How does a binder grip helices whose greasy side chains lie interspersed with charged and polar ones? It has to cover the former without stranding the latter away from water or a partner. That was the problem facing a nanobody against a DNA-binding MarR family transcriptional regulator from Pasteurellaceae.

Target sequence: MNPLDKLSSLSAQLSQIYAQWAKQYNLTLNELRFLYHINAQGSCSPSEIGDKWSLPKQTVTSVCKQLSQKGFLRFSPDHKDKRAKRIELTPAGLAFTQPMIENLIRLEYQASADFDQEKITLLLTEIERWQAMLNHYLNNQ

Starting nanobody: QLQLVESGGGLVQAGGSMRLSCAASRNPYIFPEGWHRQAPGKQRELVAKISGDKIKYADSVKGRFTISRDNTKNTVYLQMNSLKVEDTAVYYCAAIDYYTYKTYWGQGTQVTVSS

The predicted pose of the binder on its target:
């Protein structure tokens, strides 16, 4: 297995770890990703989350509908684009999300600290550099 | 707004003891991990760091200082014993911002050891 195949496989396995964790809160992985992002930002557009995770438009719309049906999202007009909407957590969404995300971040920190914080920082930096070189040769030659 | 609550410090005689504490306030992404210190005219240097079960001390403080963590309070403590005049410095709590993966520094706590 070449290095890029291995990296892709490891990325898929990492996503499955989070998907399994999300199940205990009756969430899909994408629902968790939305709640995490909105909690960190306060408000955002659905497309911002879609772009971050390379999600199709129909997936973004479906996740917003699912979270709205749970009572967790509300929508407001976007000041910069009147046809666009911003999303934020309702009071119920915030009450659900904050303790869940706080627990998740604490567990992620413990795993990173028990492994090696300095190695993780180096690994992320080198992956970013490698991806930039790959993008250059594949898409900008 | 990110905030570290630092406490302890002040004036102590050589041979004495002092305890510093550093707690993250309200931000779930901030995890205090230890202290660096800076004496006048010197570079900031590591004093003690605790990350998971890994502990590191500067050679100059080994055996005299002890770092510990209370995960339930997201707080680190530095017990400083057998203090020397050379330990006089501003002690800065160092925390990791887990969202950006960068160091977040406290405001600093003056420790003065008199002979």
């Amino acid at each position: 297995m070449n290095p890029l195949d291995k990296l892709s496989s490891l990325s898929a396995q990492l996503s499955q770890i989070y998907a399994q964790w999300a199940k205990q809160y009756n969430l899909t992985l994408n629902e968790l990703r939305f709640l995490y992002h909105i909690n960190a930002q306060g408000s955002c557009s659905p497309s911002e989350i879609g772009d971050k995770w390379s999600l199709p438009k129909q997936t973004v719309t479906s996740v917003c509908k699912q979270l709205s049906q749970k009572g967790f999202l509300r929508f407001s007009p976007d000041h910069k684009d009147k046809r666009a909407k911003r999303i934020e957590l309702t009071p119920a969404g915030l009450a659900f999300t904050q303790p869940m995300i706080e627990n998740l971040i604490r567990l992620e920190y413990q795993a990173s600290a028990d492994f090696d914080q300095e190695k993780i920082t180096l690994l992320l930096t080198e992956i970013e550099r490698w991806q930039a070189m790959l993008n250059h040769y594949l898409n900008n030659q | 707004q990110l905030q570290l609550v630092e406490s302890g410090g002040g004036l102590v005689q050589a041979g004495g003891s002092m305890r510093l504490s550093c707690a993250a306030s309200r931000n779930p992404y901030i995890f205090p991990e230890g202290w660096h210190r800076q004496a006048p005219g010197k570079q900031r240097e590591l004093v003690a760091k605790i990350s998971g079960d890994k502990i590191k001390y500067a050679d100059s403080v080994k055996g005299r200082f002890t770092i510990s963590r209370d995960n339930t309070k997201n707080t680190v403590y530095l017990q400083m014993n057998s203090l020397k005049v050379e330990d006089t410095a501003v002690y800065y709590c160092a925390a990791i911002d887990y969202y950006t993966y960068k160091t977040y520094w406290g405001q600093g706590t003056q420790v003065t050891v008199s002979s």

All structures and binding outcomes here were computational estimates, and none was measured. Residues are numbered sequentially along each chain, not by an antibody scheme, and every mutation was in the nanobody's binding loops, CDR1 to CDR3.

The first variant carried Tyr29→Phe in CDR1, where the tyrosine rested against the target's Ile105. The prediction was that binding went up, and this became the current lead. Phe29 touched target Ile101 and Glu102 as well as Ile105, while contacts shifted around the binder's Lys54 and Tyr99. Losing the hydroxyl may have helped the interface settle in this particular design.

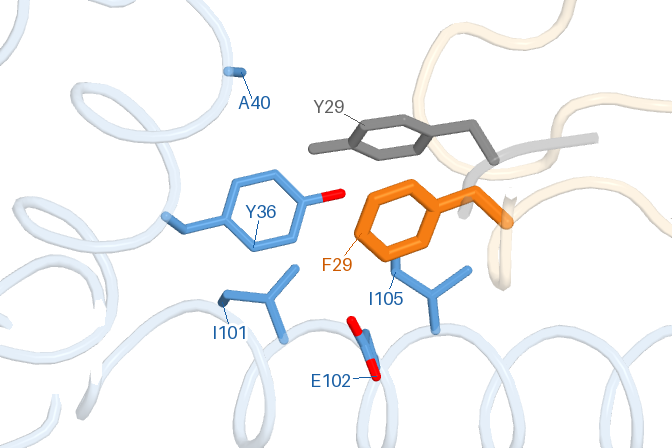
Tyr29→Phe, with the old side chain in gray, the new one in orange, and target residues including Ile101, Glu102 and Ile105 in blue. Throughout, dashed lines are the polar contacts of just the one model drawn; the discussion ignores those that don't recur across predictions.

Tyr99→Val replaced a CDR3 residue that lay against the target's Tyr36, Ala40, Ile101 and Ile105 and hydrogen-bonded to Asn39 and the backbone of Tyr36 and Ala40. With this mutation, predicted binding appeared greatly diminished. The variant could not be placed reliably on the target, so its contacts were unknown, but valine presumably lacked the reach and hydroxyl to do tyrosine's job.

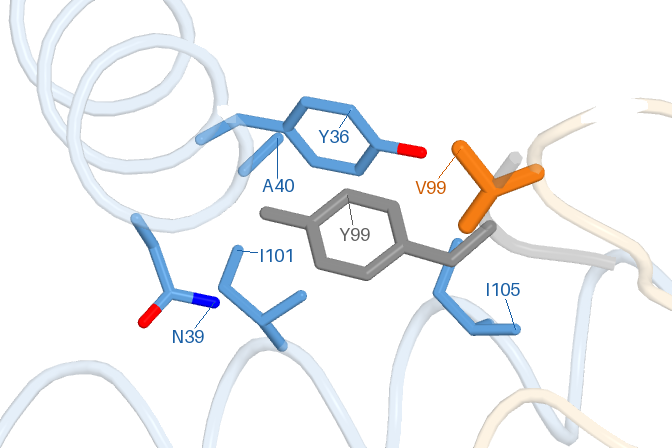
Tyr99→Val beside target Tyr36, Asn39, Ala40, Ile101 and Ile105.

Tyr99→Gln exchanged the same ring, seated against target Tyr36 and Ala40, for a flexible amide. It likely made the nanobody a looser binder than the current lead, according to the prediction. Gln99 found no lasting partner, and the binder's Phe29 lost touch with target Ile101 and Glu102. The ability to hydrogen-bond was apparently not enough.

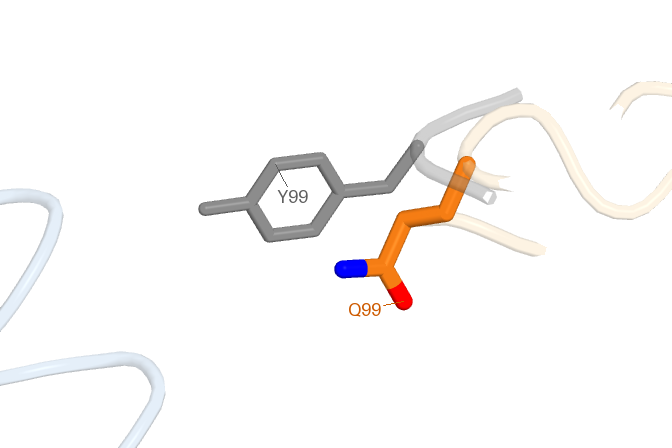
Tyr99→Gln, with the old binder overlaid on the new pose and no target residue near enough to draw.

Phe29→Trp and Phe31→Leu came together in CDR1, where Phe29 touched target Ile101, Glu102 and Ile105, and Phe31 touched Ile105 and Tyr109. In computed binding, the pair made the nanobody far inferior to the current lead. No dependable arrangement of the complex emerged. Crowding by tryptophan, loss of the Phe31 ring, or both could have been responsible.

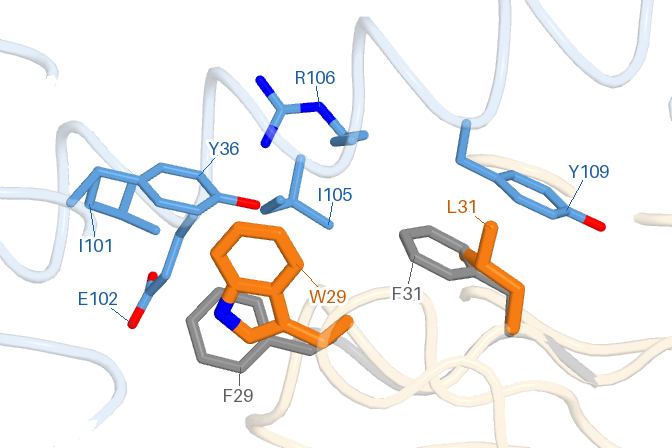
Phe29→Trp and Phe31→Leu overlaid on the earlier design's pose, near target Tyr36, Ile105, Arg106 and Tyr109.

Tyr99→Leu put a plain hydrocarbon where tyrosine had both packed and hydrogen-bonded around target Tyr36 and Ala40. The modelled complex bound less tightly than the current lead's. Leu99 made no consistent contact, suggesting that greasiness alone could not replace a long ring with a polar tip.

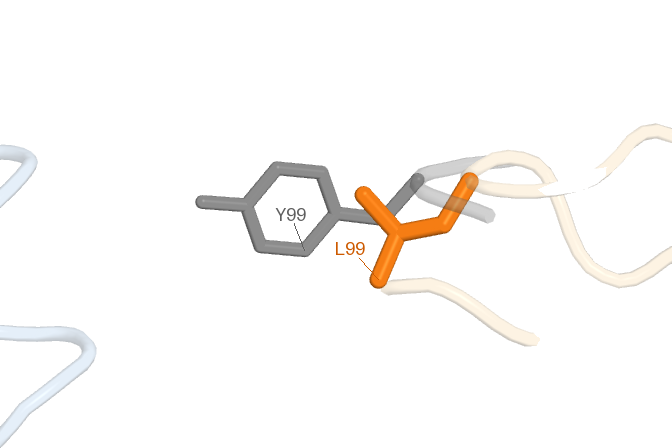
Tyr99→Leu, with the old binder overlaid on the new pose and no target residue within drawing distance.

Asp53→Lys in CDR2 was paired with Ile96→Leu in CDR3. The aspartate had grazed the target's Asp114, and the isoleucine leaned on its Tyr109. Together the mutations were predicted to render the nanobody more potent at binding, and both entered the current lead. The new residues kept the same partners, while the binder's Tyr101 gained packing against target Gln117 and Ile120, and its Phe29 and Lys54 lost some. Relief of repulsion between the aspartates was a plausible cause, as was a better fit for CDR3, but neither mutation was tested alone.

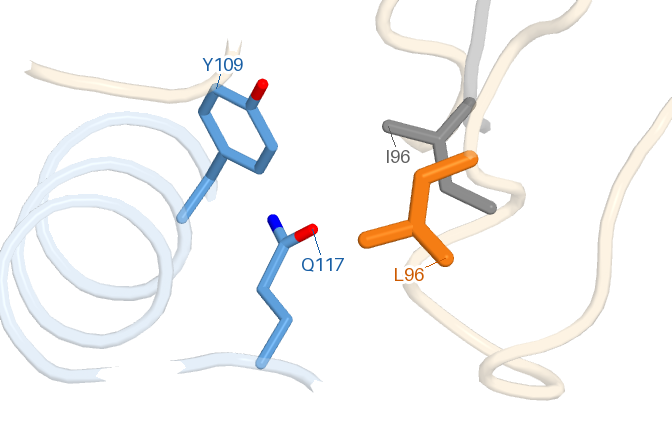
Ile96→Leu beside target Tyr109 and Gln117.

Tyr101→Trp enlarged the CDR3 ring lying on the target's Gln117 and Ile120. The computed call was that binding rose, and the mutation joined the current lead. Trp101 kept both contacts, reached target Ser112 and hydrogen-bonded to Thr121. The indole probably covered more of the helical surface while offering its NH as a donor.

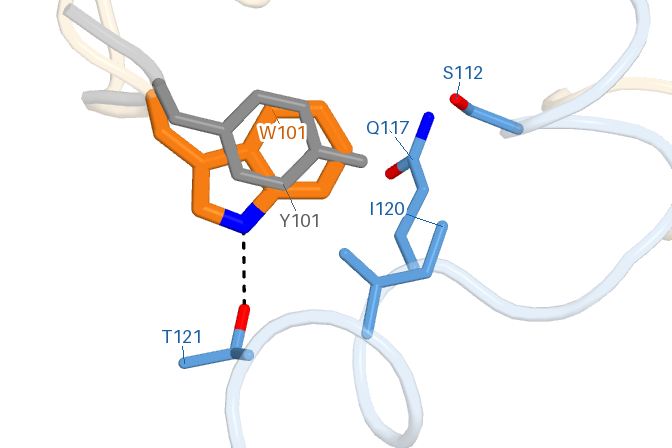
Tyr101→Trp among target Ser112, Gln117, Ile120 and Thr121.

Tyr98→Leu removed a CDR3 ring that sat against target Glu108 and Tyr109. With leucine present, predicted binding appeared unaffected, and the current lead kept tyrosine. Leu98 held both contacts and added target Ile105, so nonpolar bulk seemed sufficient here.

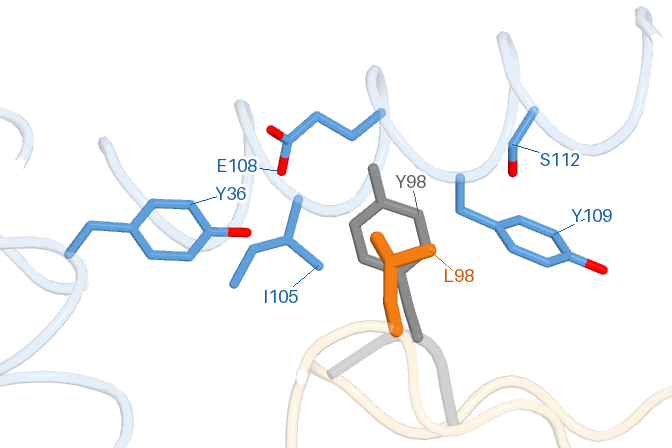
Tyr98→Leu near target Ile105, Glu108 and Tyr109.

Ser51→Thr added a methyl group to a CDR2 residue hydrogen-bonded to the target's Gln117. The nanobody was expected to be neither tighter nor looser, and serine stayed. Thr51 only brushed target Tyr109, Ala113 and Gln117, which suggested that the lost hydrogen bond was worth little or was offset by these light touches.

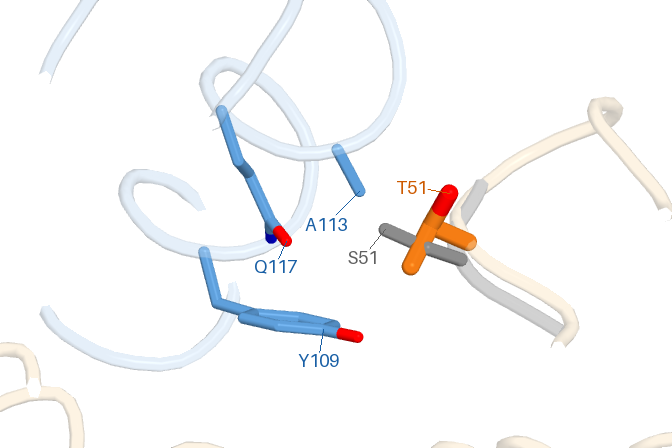
Ser51→Thr near target Tyr109, Ala113 and Gln117.

The next variant combined Phe29→Thr with Lys54→Arg. By now Phe29 nestled against target Tyr36, Ala40 and Ile105, while Lys54 in CDR2 formed a salt bridge with Asp116. Predicted binding was on par with the current lead, and neither mutation was kept. Thr29 touched only Ile105, whereas Arg54 preserved the bridge, packed against Asp116 and hydrogen-bonded to the backbone of target Phe115. A loss and a gain may have cancelled, or both changes may have mattered little.

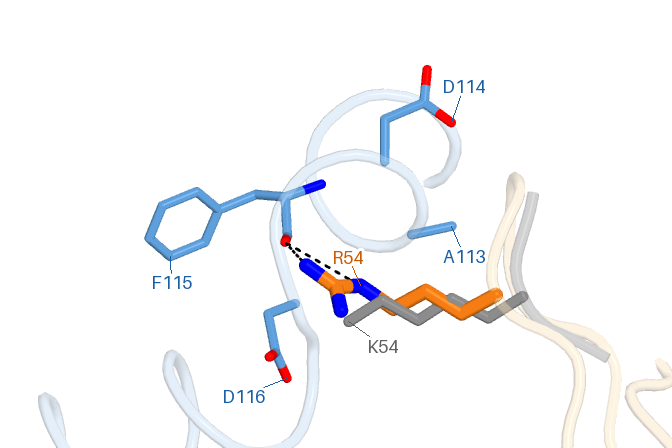
Lys54→Arg beside target Ala113, Asp114, Phe115 and Asp116.

Phe29→Tyr restored the original hydroxyl to the ring touching target Tyr36, Ala40 and Ile105. The modelled complex bound about as tightly as before, so phenylalanine remained. Tyr29 retained only Ile105, which the binder's Tyr98 now also touched. Phenylalanine's earlier advantage apparently depended on the surrounding design.

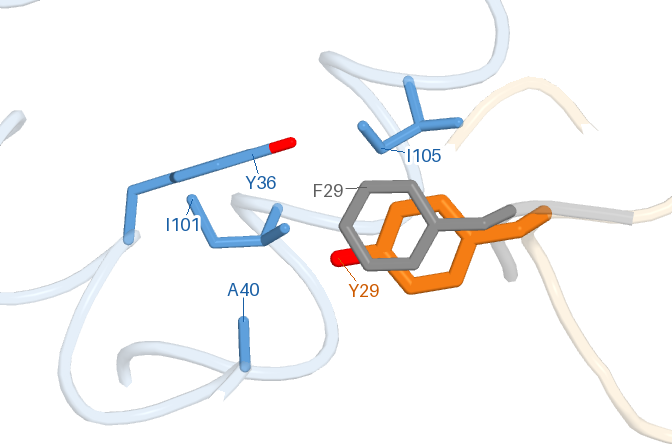
Phe29→Tyr near target Tyr36, Ala40, Ile101 and Ile105.

Phe29→Leu replaced that same ring, alongside Gly52→Leu at a CDR2 position skimming target Ala113 and Asp114. The pair was predicted to leave the nanobody far less potent at binding. Leu29 touched only target Ile105. Leu52 pressed against target Gln110 and Ala113 and made a backbone hydrogen bond to Asp114, but the binder's Ser51 lost its bond to Gln117 and Lys54 lost its salt bridge. Since position 29 had tolerated other changes, disturbance of CDR2 by the added bulk seemed the likelier cause, though it was not isolated.

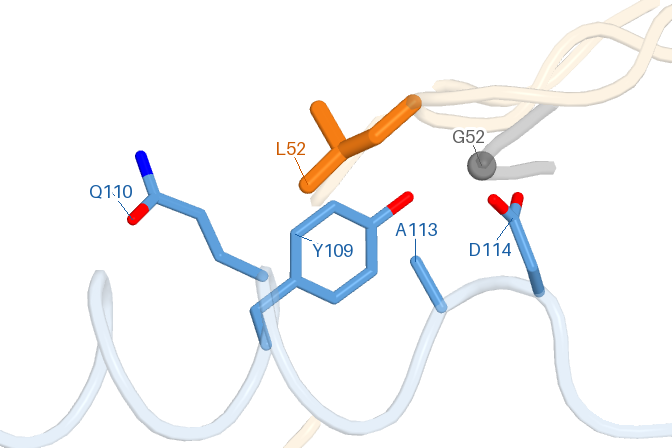
Gly52→Leu beside target Tyr109, Gln110, Ala113 and Asp114.

Thr100→Glu placed a negative charge at a CDR3 position with no regular target partner. The prediction had binding going up, and the variant became the current lead. Glu100 itself scarcely reached target Gln41, but the neighbouring Tyr99 traded its hydrogen bond to Gln41 for bonds to the target's His37 and Lys52. The benefit may therefore have been indirect, through the positioning of that tyrosine.

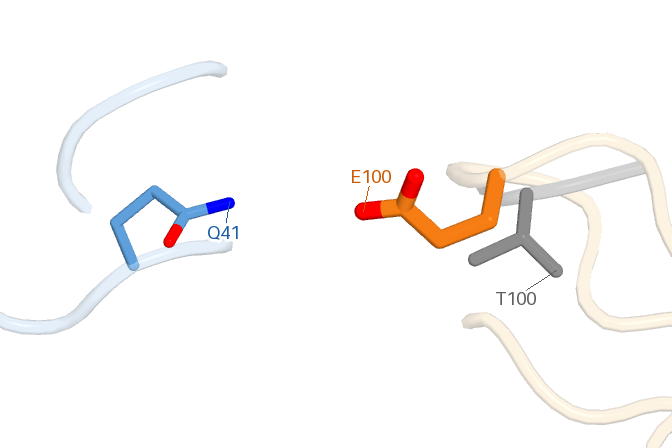
Thr100→Glu near target Gln41.

Lys53→Asn neutralised a CDR2 residue whose backbone hydrogen-bonded to target Asp114. Computed binding appeared unchanged, and lysine was retained. Asn53 made only glancing contact with Asp114, and the binder's Tyr99 lost its bond to target Lys52. A positive charge at position 53 thus seemed dispensable.

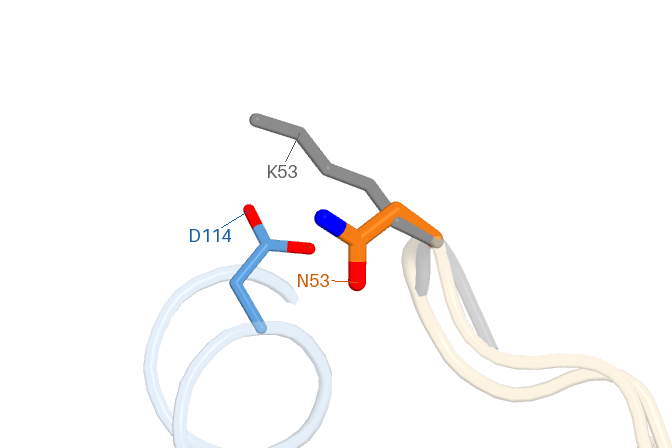
Lys53→Asn beside target Asp114.

Trp101→Gln removed the indole that covered target Ser112, Gln117 and Ile120 and bonded to Thr121. By prediction, this made the nanobody a much looser binder than the current lead. Gln101 offered only a hydrogen bond to target Gln117, while the binder's Glu33 and Ser51 lost theirs to that residue. With tyrosine also trailing tryptophan here, broad aromatic coverage was probably what counted.

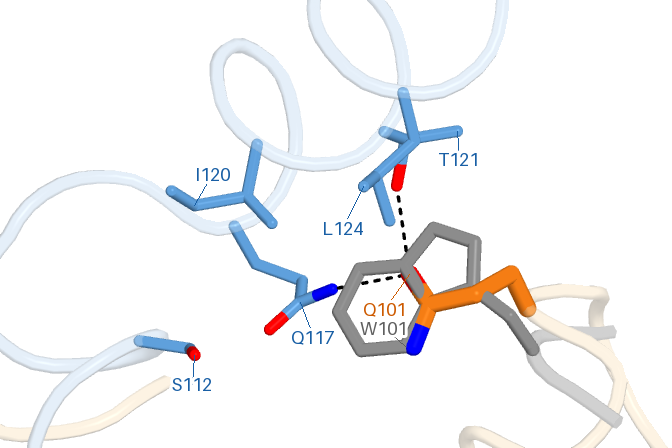
Trp101→Gln among target Ser112, Gln117, Ile120, Thr121 and Leu124.

The best design overall carried Tyr29→Phe, Asp53→Lys, Ile96→Leu, Thr100→Glu and Tyr101→Trp. It was predicted to bind far better than the starting nanobody, with a confidently modelled interface.

Final sequence: QLQLVESGGGLVQAGGSMRLSCAASRNPFIFPEGWHRQAPGKQRELVAKISGKKIKYADSVKGRFTISRDNTKNTVYLQMNSLKVEDTAVYYCAALDYYEWKTYWGQGTQVTVSS

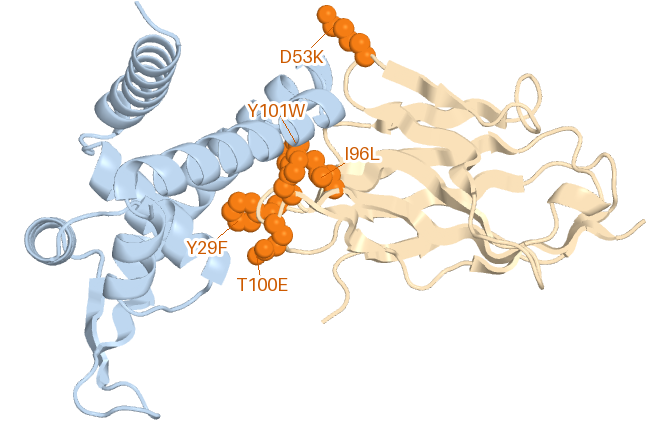
The final complex, with the target in pale blue, the binder in pale orange, and side chains that differ from the start as orange spheres.

Above all, the predictions favored two aromatic anchors in the binder's CDR3: tyrosine at 99, packing against target Tyr36 and Ala40 with hydrogen bonds nearby, and tryptophan at 101, spanning target Ser112, Gln117, Ile120 and Thr121. Between them, the binder's Phe31, Leu96 and Tyr98 surrounded target Tyr109 with hydrophobic surface, and leucine served equally well at 98. At the polar margins, the favored design had glutamate at 100, lysine or asparagine at 53 near target Asp114, and a positive side chain at 54 facing target Asp116. Position 29 became fairly forgiving as the design matured. The predictions argued against smaller, nonaromatic replacements for either anchor and, less certainly because the mutations came in pairs, against adding bulk at Gly52 or enlarging residue 29 while removing the ring at 31.